# Mutating a nanobody against a putative nickel-responsive regulator

The starting design was a 117-residue nanobody, modelled against a putative nickel-responsive regulator from the TACK group, possibly a single domain of it.

Target: MPGVIRFGVSLPSDVAREFDEVISKVGYKNRSKAILDAVKSFLADLKWTMGGSERVVGSLSFLYDHGVKGLEDYLTDIEHGFRSIITAVLHIHVTDRICHKIIAVEGPAEEIKKLALKIASKKGVEQLKVNVATI

Starting nanobody: QVQLVESGGGLVQSGDSLRLSCTASGRYSIPDYMGWYRQAPGKRRELVADITLDGDIDYADSVKGRFTISRDNTKDTVYLQMNSLKPEDTAVYYCNAFSLFFSQKYWGKGTQVTVSS

Numbering is sequential along each chain, without an antibody scheme. Structures and binding effects alike were computed predictions, plausible but never measured.

CDR3 supplied most of the interface. Its Phe98, Leu100 and Phe101 lay against the target's helical stretches at Phe42–Met50 and Lys113–Ser121, while its Ser103 and Lys105 hydrogen-bonded to target backbone. In CDR1, Asp32 formed a salt bridge with target Lys113. Each trial mutated the nanobody and was compared with the baseline, the best design up to that point.

## Trial 1

Leu53→Phe/Phe98→Ile was predicted to improve binding and became the baseline. Ile98 kept the contacts with target Leu117 and Ala120 and added Ser121, while neighbouring Leu100 exchanged target Thr49 for Ala116 and Leu117. The smaller, branched residue may have fitted this helix better. Position 53, in CDR2, made no steady contact, although its contribution could not be excluded.

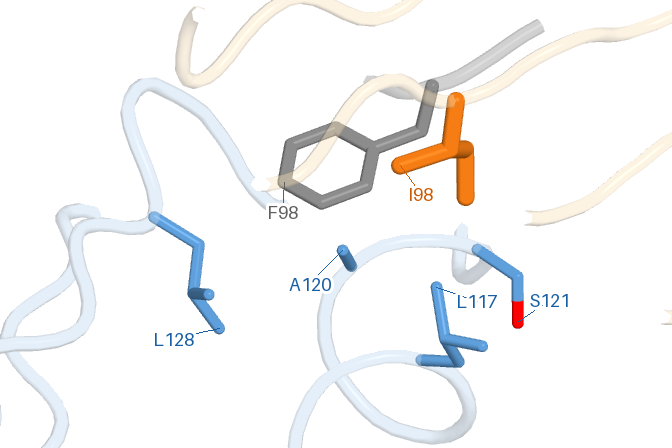
Phe98→Ile beside target Leu117, Ala120 and Ser121, with the old side chain gray, the new one orange and target residues blue. Only one of the repeated predictions is pictured each time, with dashes for its possible hydrogen bonds; the description keeps to bonds found in a majority of the models.

## Trial 2

Tyr28→Lys/Tyr33→Thr/Phe101→Met was predicted to impair binding. In CDR1, Tyr33 had rested against target Leu117 and Ser121, whereas threonine only grazed Leu117. Met101 retained target Phe42, Asp45 and Leu46 but lost Thr49, and position 28 stayed off the interface. Reduced packing was a plausible cause.

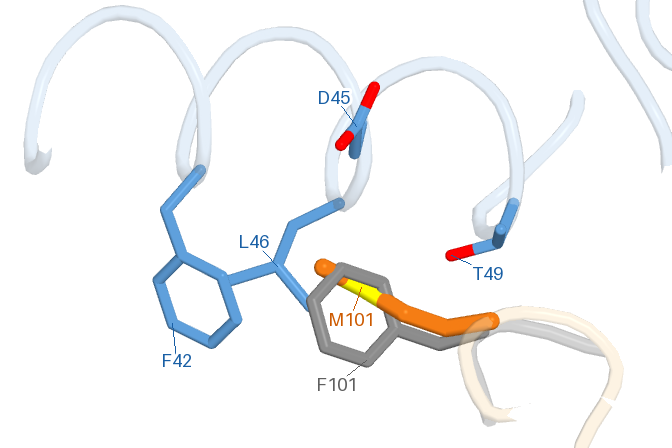
Phe101→Met with target Phe42, Asp45, Leu46 and Thr49.

## Trial 3

Leu100→Ile/Phe101→Tyr/Ser103→Thr also impaired predicted binding. The nanobody could no longer be placed reliably, so its new contacts were unknown. Though chemically conservative, these mutations altered three engaged CDR3 residues together, including Leu100, which had lain against target Trp48, Ala116 and Leu117.

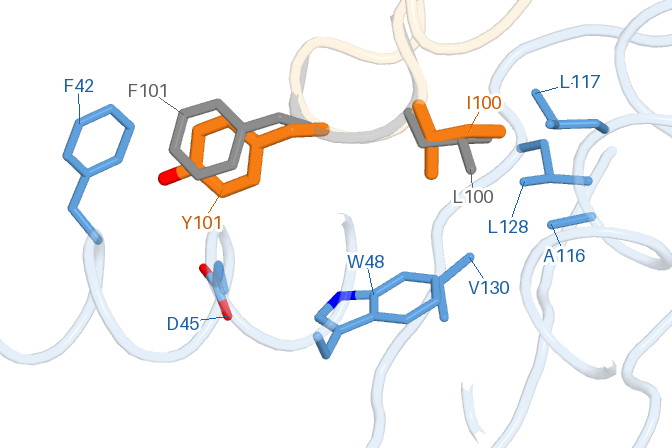
Leu100→Ile/Phe101→Tyr among target Phe42, Asp45, Trp48, Ala116 and Leu117.

## Trial 4

With Tyr33→Trp/Phe101→Leu/Ser103→Leu, binding was predicted to weaken. No dependable pose emerged. Ser103 had hydrogen-bonded to the backbone of target Leu128 and touched Lys129, where leucine may have been too bulky, but the other mutations could equally have been responsible.

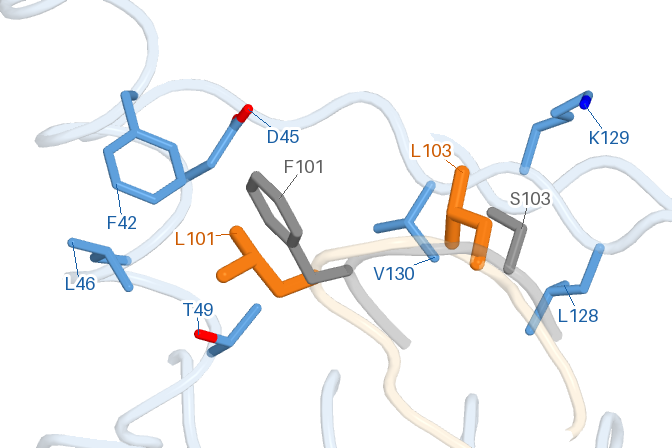
Phe101→Leu/Ser103→Leu with target Phe42, Leu46, Leu128 and Lys129.

## Trial 5

Ile98→Phe/Leu100→Gly was predicted to impair binding severely. The pose became uncertain. Because the starting design had accommodated Phe98, suspicion fell mainly on Gly100, which removed a hydrophobic side chain from target Trp48, Ala116 and Leu117 and probably loosened the loop.

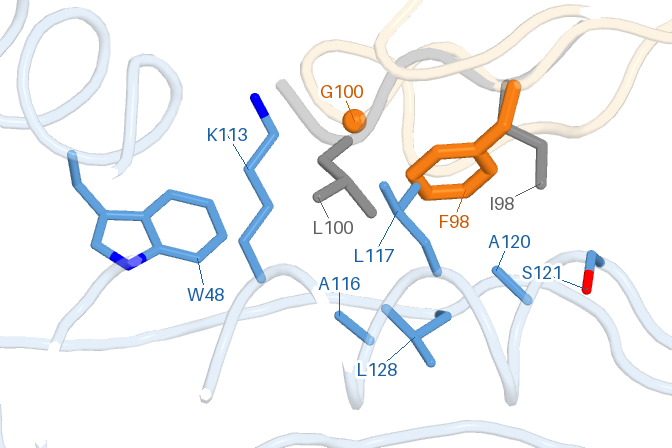
Ile98→Phe/Leu100→Gly, laid onto the earlier pose, near target Trp48, Ala116, Leu117 and Ala120.

## Trial 6

For Tyr33→His/Phe101→Ile, the prediction was impaired binding. Ile101 reached the same target residues as phenylalanine, so its contacts did not explain the decline. His33 kept target Leu117 but lost Ser121, and the nanobody's Thr52 left Leu117, suggesting thinner coverage of that helix.

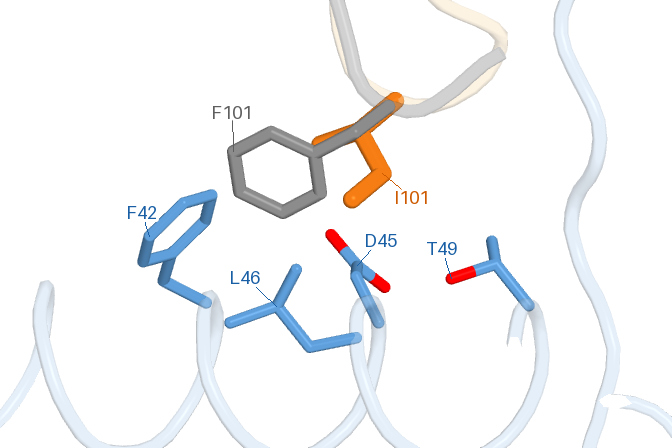
Phe101→Ile against target Phe42, Asp45, Leu46 and Thr49.

## Trial 7

Ser29→Phe/Ile98→Phe/Phe102→Leu was expected to impair binding. Positions 29 and 102 made no steady contact before or after. Phe98 gave up target Ser121, and Leu100 shifted from target Ala116 back to Thr49. This partial reversal of the first trial supported isoleucine at 98 without isolating its effect.

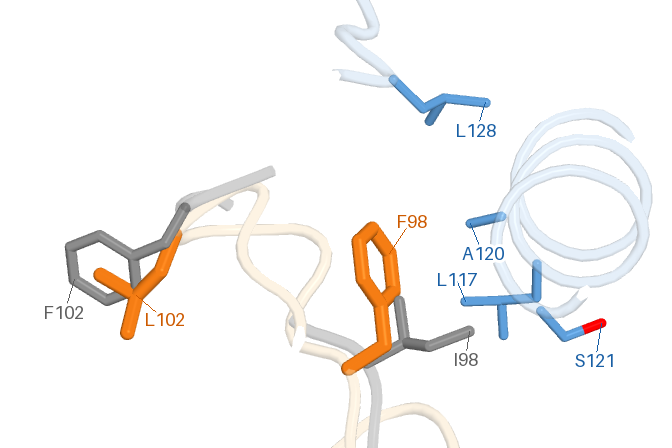
Ile98→Phe/Phe102→Leu with target Leu117, Ala120, Ser121 and Leu128.

## Trial 8

Leu100→Asp/Ser103→Arg brought a large predicted loss of binding. The model found no convincing placement. Aspartate in leucine's largely nonpolar site would have been costly to strip of water, and Arg103 might have brought a bulky positive group close to target Lys129.

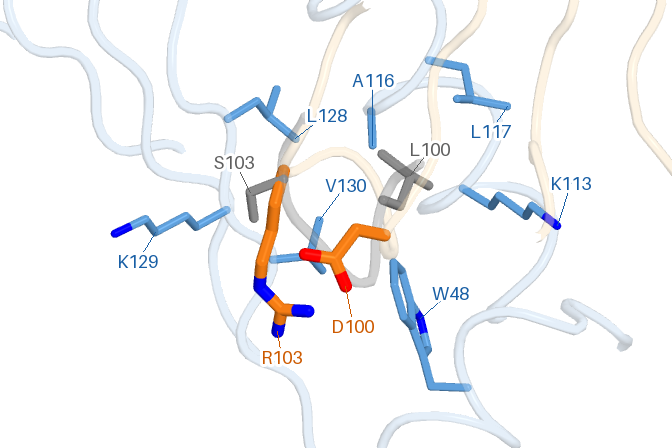
Leu100→Asp/Ser103→Arg, laid onto the earlier pose, near target Trp48, Leu117, Leu128 and Lys129.

## Trial 9

Pro31→Leu/Tyr33→Gln/Phe101→Arg was predicted to improve binding and was carried forward. Arg101 traded phenylalanine's broad packing for a salt bridge with target Asp45. The nanobody's Ile30 took up target Leu46 and Thr49, and its Phe53 also reached Thr49. Gln33 retained target Leu117, Leu31 made no steady contact, and Asp32 lost its salt bridge to target Lys113. The gain may have come from pairing Asp45 while other residues covered the nonpolar surface.

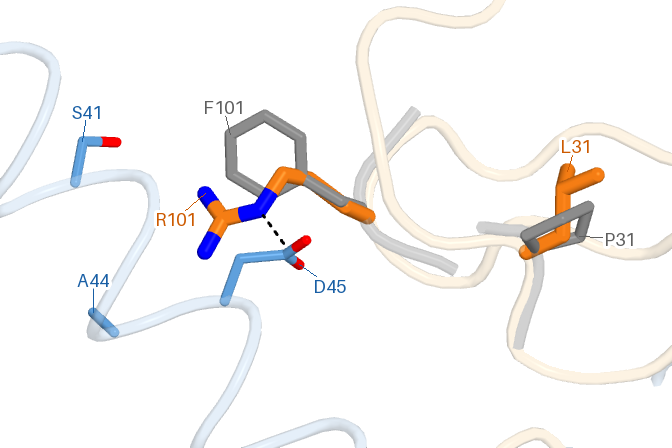
Phe101→Arg/Pro31→Leu near target Ser41, Ala44 and Asp45, with the old binder laid onto the new pose.

## Trial 10

Ser29→Tyr/Lys105→Ala was predicted to impair binding. Lys105 had hydrogen-bonded to the backbone of target Ala120, Lys122 and Val125, where a helix gave way to a loop and exposed carbonyls could accept its ammonium group. Alanine merely brushed Ala120, probably the main cost. Position 29 lost a marginal contact with target Asp45, and Ile30 left target Leu46 and Thr49.

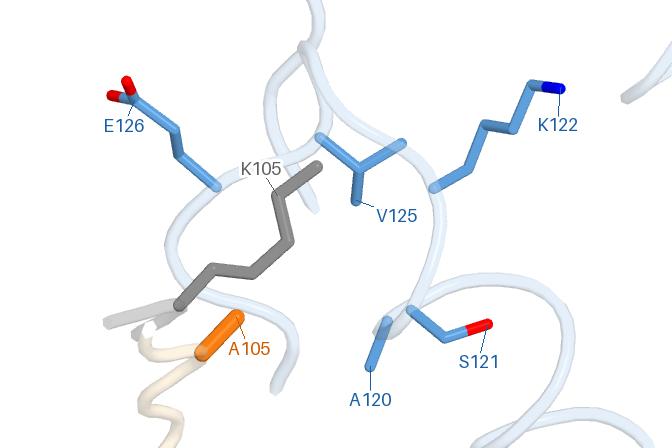
Lys105→Ala beside target Ala120, Lys122 and Val125.

## Trial 11

Ile30→Gln/Leu100→Tyr sharply impaired predicted binding. No trustworthy pose remained. Ile30 had covered target Leu46 and Thr49, while Leu100 had sat among target Ala116, Leu117 and Val130. Polar glutamine and bulky tyrosine were both plausible misfits for these largely nonpolar sites.

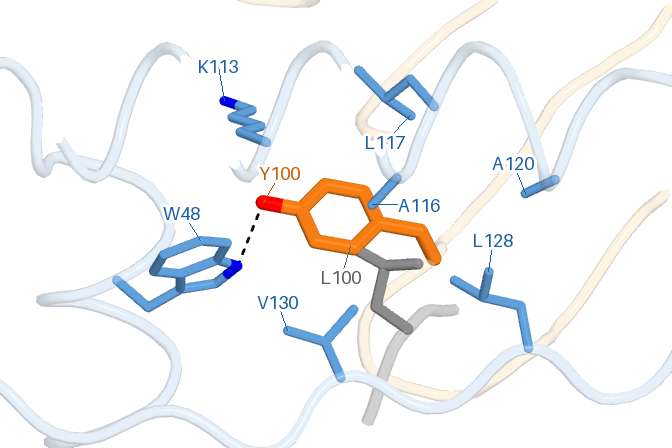
Leu100→Tyr among target Ala116, Leu117 and Val130.

## Trial 12

After Thr52→His/Arg101→Pro, binding was predicted to be much weaker. The complex could not be modelled with confidence. Proline removed the charge paired with target Asp45 and would have constrained the CDR3 backbone, while histidine may have crowded target Leu117, which Thr52 had touched.

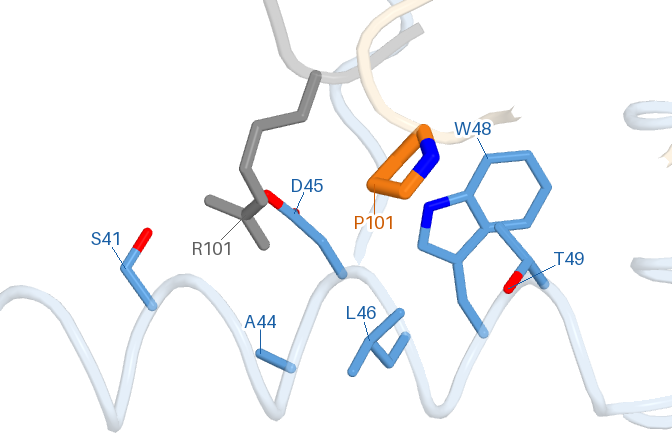
Arg101→Pro near target Asp45, Leu46 and Thr49.

## Trial 13

Phe102→Glu/Ser103→Gly improved predicted binding and formed the next baseline. The local contacts hardly explained this: Glu102 only skimmed target Lys129, and Gly103 surrendered serine's hydrogen bond to target Leu128. Elsewhere, the nanobody's Tyr37 lost a hydrogen bond to target Ser121, but in CDR2, Phe53 gained target Leu46 and Asp54 gained target Met50. A more flexible CDR3 may have permitted this resettling.

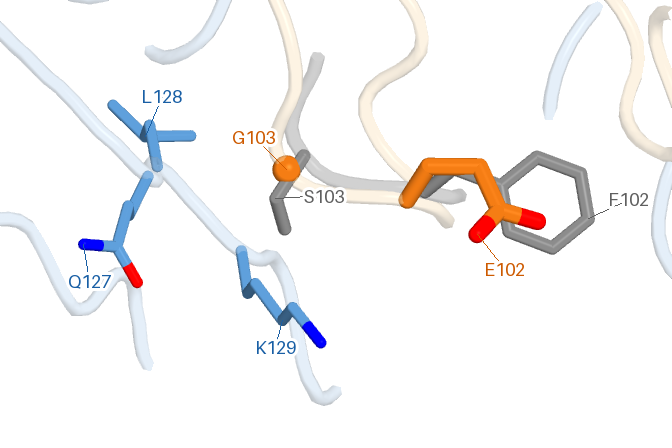
Ser103→Gly/Phe102→Glu beside target Gln127, Leu128 and Lys129.

## Trial 14

Phe53→Trp/Glu102→Asp was predicted to impair binding. Phe53 had covered target Leu46, Thr49 and Met50. Tryptophan instead hydrogen-bonded to the Met50 backbone and lay against target Gly51, Glu110, Lys113, Lys114 and Leu117. Asp32 regained its salt bridge to target Lys113, but Ile30 left target Phe42, Asp45 and Leu46, and Asp102 made no steady contact. Uncovering the patch around Leu46 apparently outweighed the gains.

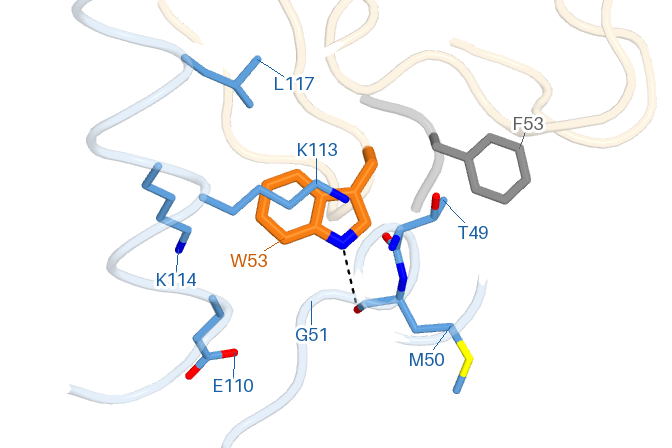
Phe53→Trp among target Met50, Glu110, Lys113, Lys114 and Leu117.

## Trial 15

Glu102→Ile/Gln104→Gly was predicted to improve binding and was retained. Ile102, like glutamate, made only glancing contact with target Lys129, and position 104 remained unengaged. Leu100, however, gained a backbone-to-backbone hydrogen bond with Val130 in the target's strand, suggesting that the mutations acted through the shape of CDR3.

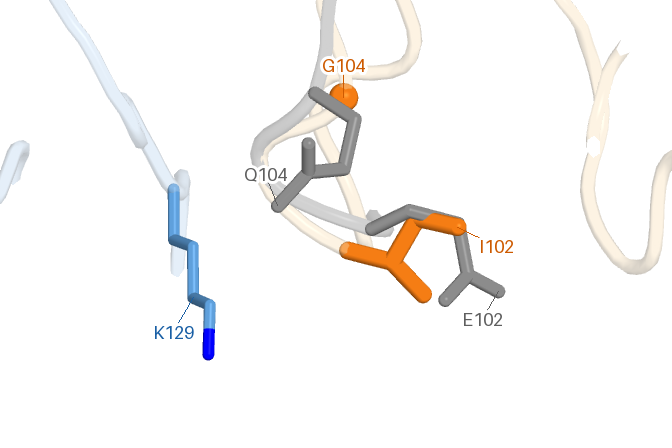
Glu102→Ile/Gln104→Gly near target Lys129.

## Trial 16

A steep fall in predicted binding followed Ser99→Glu/Leu100→Glu. The variant had no reliable pose. Ser99 had only grazed target Leu128, but Leu100 had nestled among target Ala116, Leu117 and Val130, a nonpolar site probably ill suited to a carboxylate.

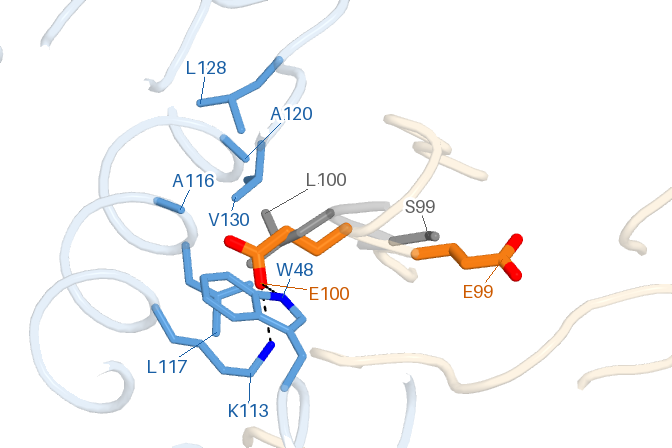
Ser99→Glu/Leu100→Glu near target Ala116, Leu117, Leu128 and Val130.

## Trial 17

Phe53→Pro/Arg101→Ser/Lys105→Met was predicted to impair binding greatly. Placement was again uncertain. The mutations removed the ring covering target Leu46, the charge paired with target Asp45 and the ammonium group bonded to target backbone, so none could be singled out. Methionine approximated lysine's length but could not donate its hydrogen bonds.

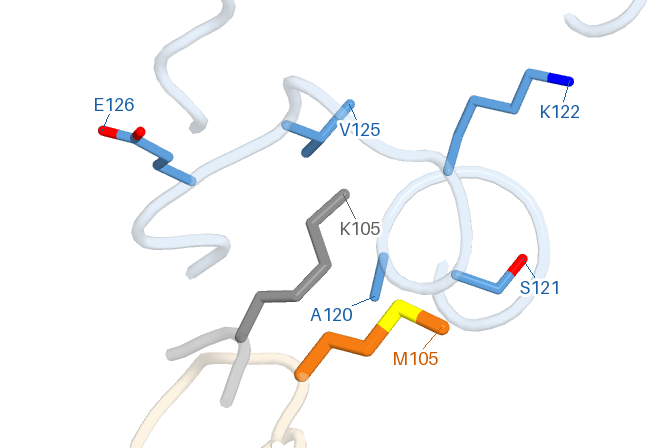
Lys105→Met beside target Ala120, Lys122 and Val125.

## Trial 18

Ile102→Val/Lys105→Ala markedly impaired predicted binding. Position 102 remained peripheral, while Ala105 again forfeited lysine's hydrogen bonds. Gln33 lost its hydrogen bond to target Ser121, and Leu100 left target Val130. New backbone bonds from Gly103 to target Gln127 and Leu128 evidently did not compensate. Together with the tenth trial, this implicated the loss of Lys105.

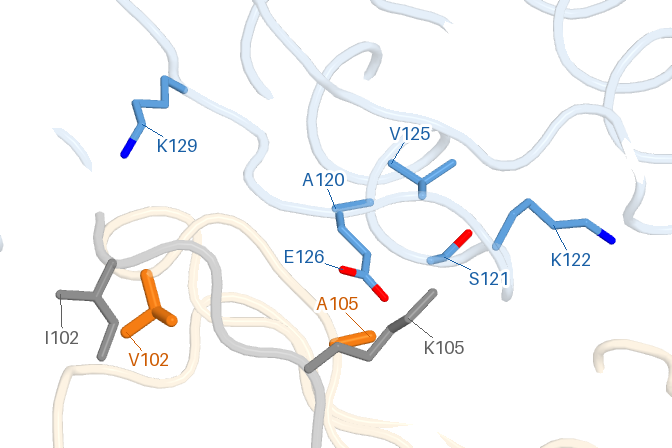
Lys105→Ala/Ile102→Val near target Ala120, Lys122, Val125 and Lys129.

## What the target wanted from a binder

The best design came from trial 15. It carried Pro31→Leu/Tyr33→Gln/Leu53→Phe/Phe98→Ile/Phe101→Arg/Phe102→Ile/Ser103→Gly/Gln104→Gly, had a confidently modelled interface and was predicted to bind far better than the start.

Final nanobody: QVQLVESGGGLVQSGDSLRLSCTASGRYSILDQMGWYRQAPGKRRELVADITFDGDIDYADSVKGRFTISRDNTKDTVYLQMNSLKPEDTAVYYCNAISLRIGGKYWGKGTQVTVSS

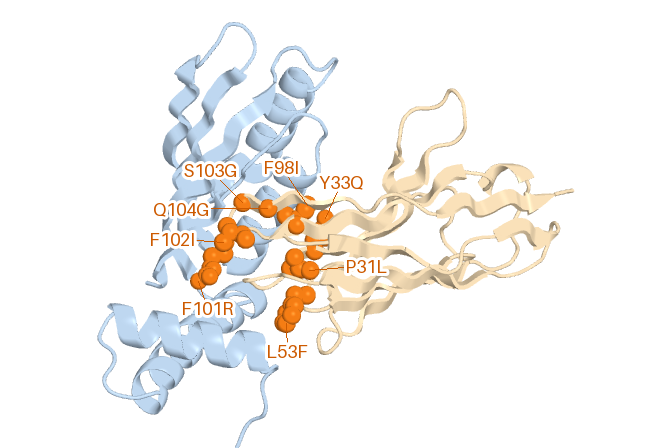
The final complex, with the target pale blue, the binder pale orange and side chains differing from the start as orange spheres.

Since mutations always came in groups, individual preferences remained inferences. The predictions favored moderately sized hydrophobic residues on both helical surfaces: Ile30 and Phe53 around target Leu46, Ile98 against target Leu117 and Ala120, and Leu100 among target Ala116, Leu117 and Val130. Every variant that replaced Leu100, even with isoleucine, lost its reliable pose.

Around this core, they favored polar residues with specific partners: Arg101 for target Asp45, Asp54 for target Lys113, Asp32 for target Thr49, Gln33 for target Ser121, and Lys105 for the backbone of target Ala120, Lys122 and Val125. Glycine at 103 and 104 accompanied gains, perhaps by letting CDR3 settle. The predictions argued against charge, glycine or an aromatic ring at 100, tryptophan or proline at 53, larger side chains at 103, and removing the positive charge at 101 or 105.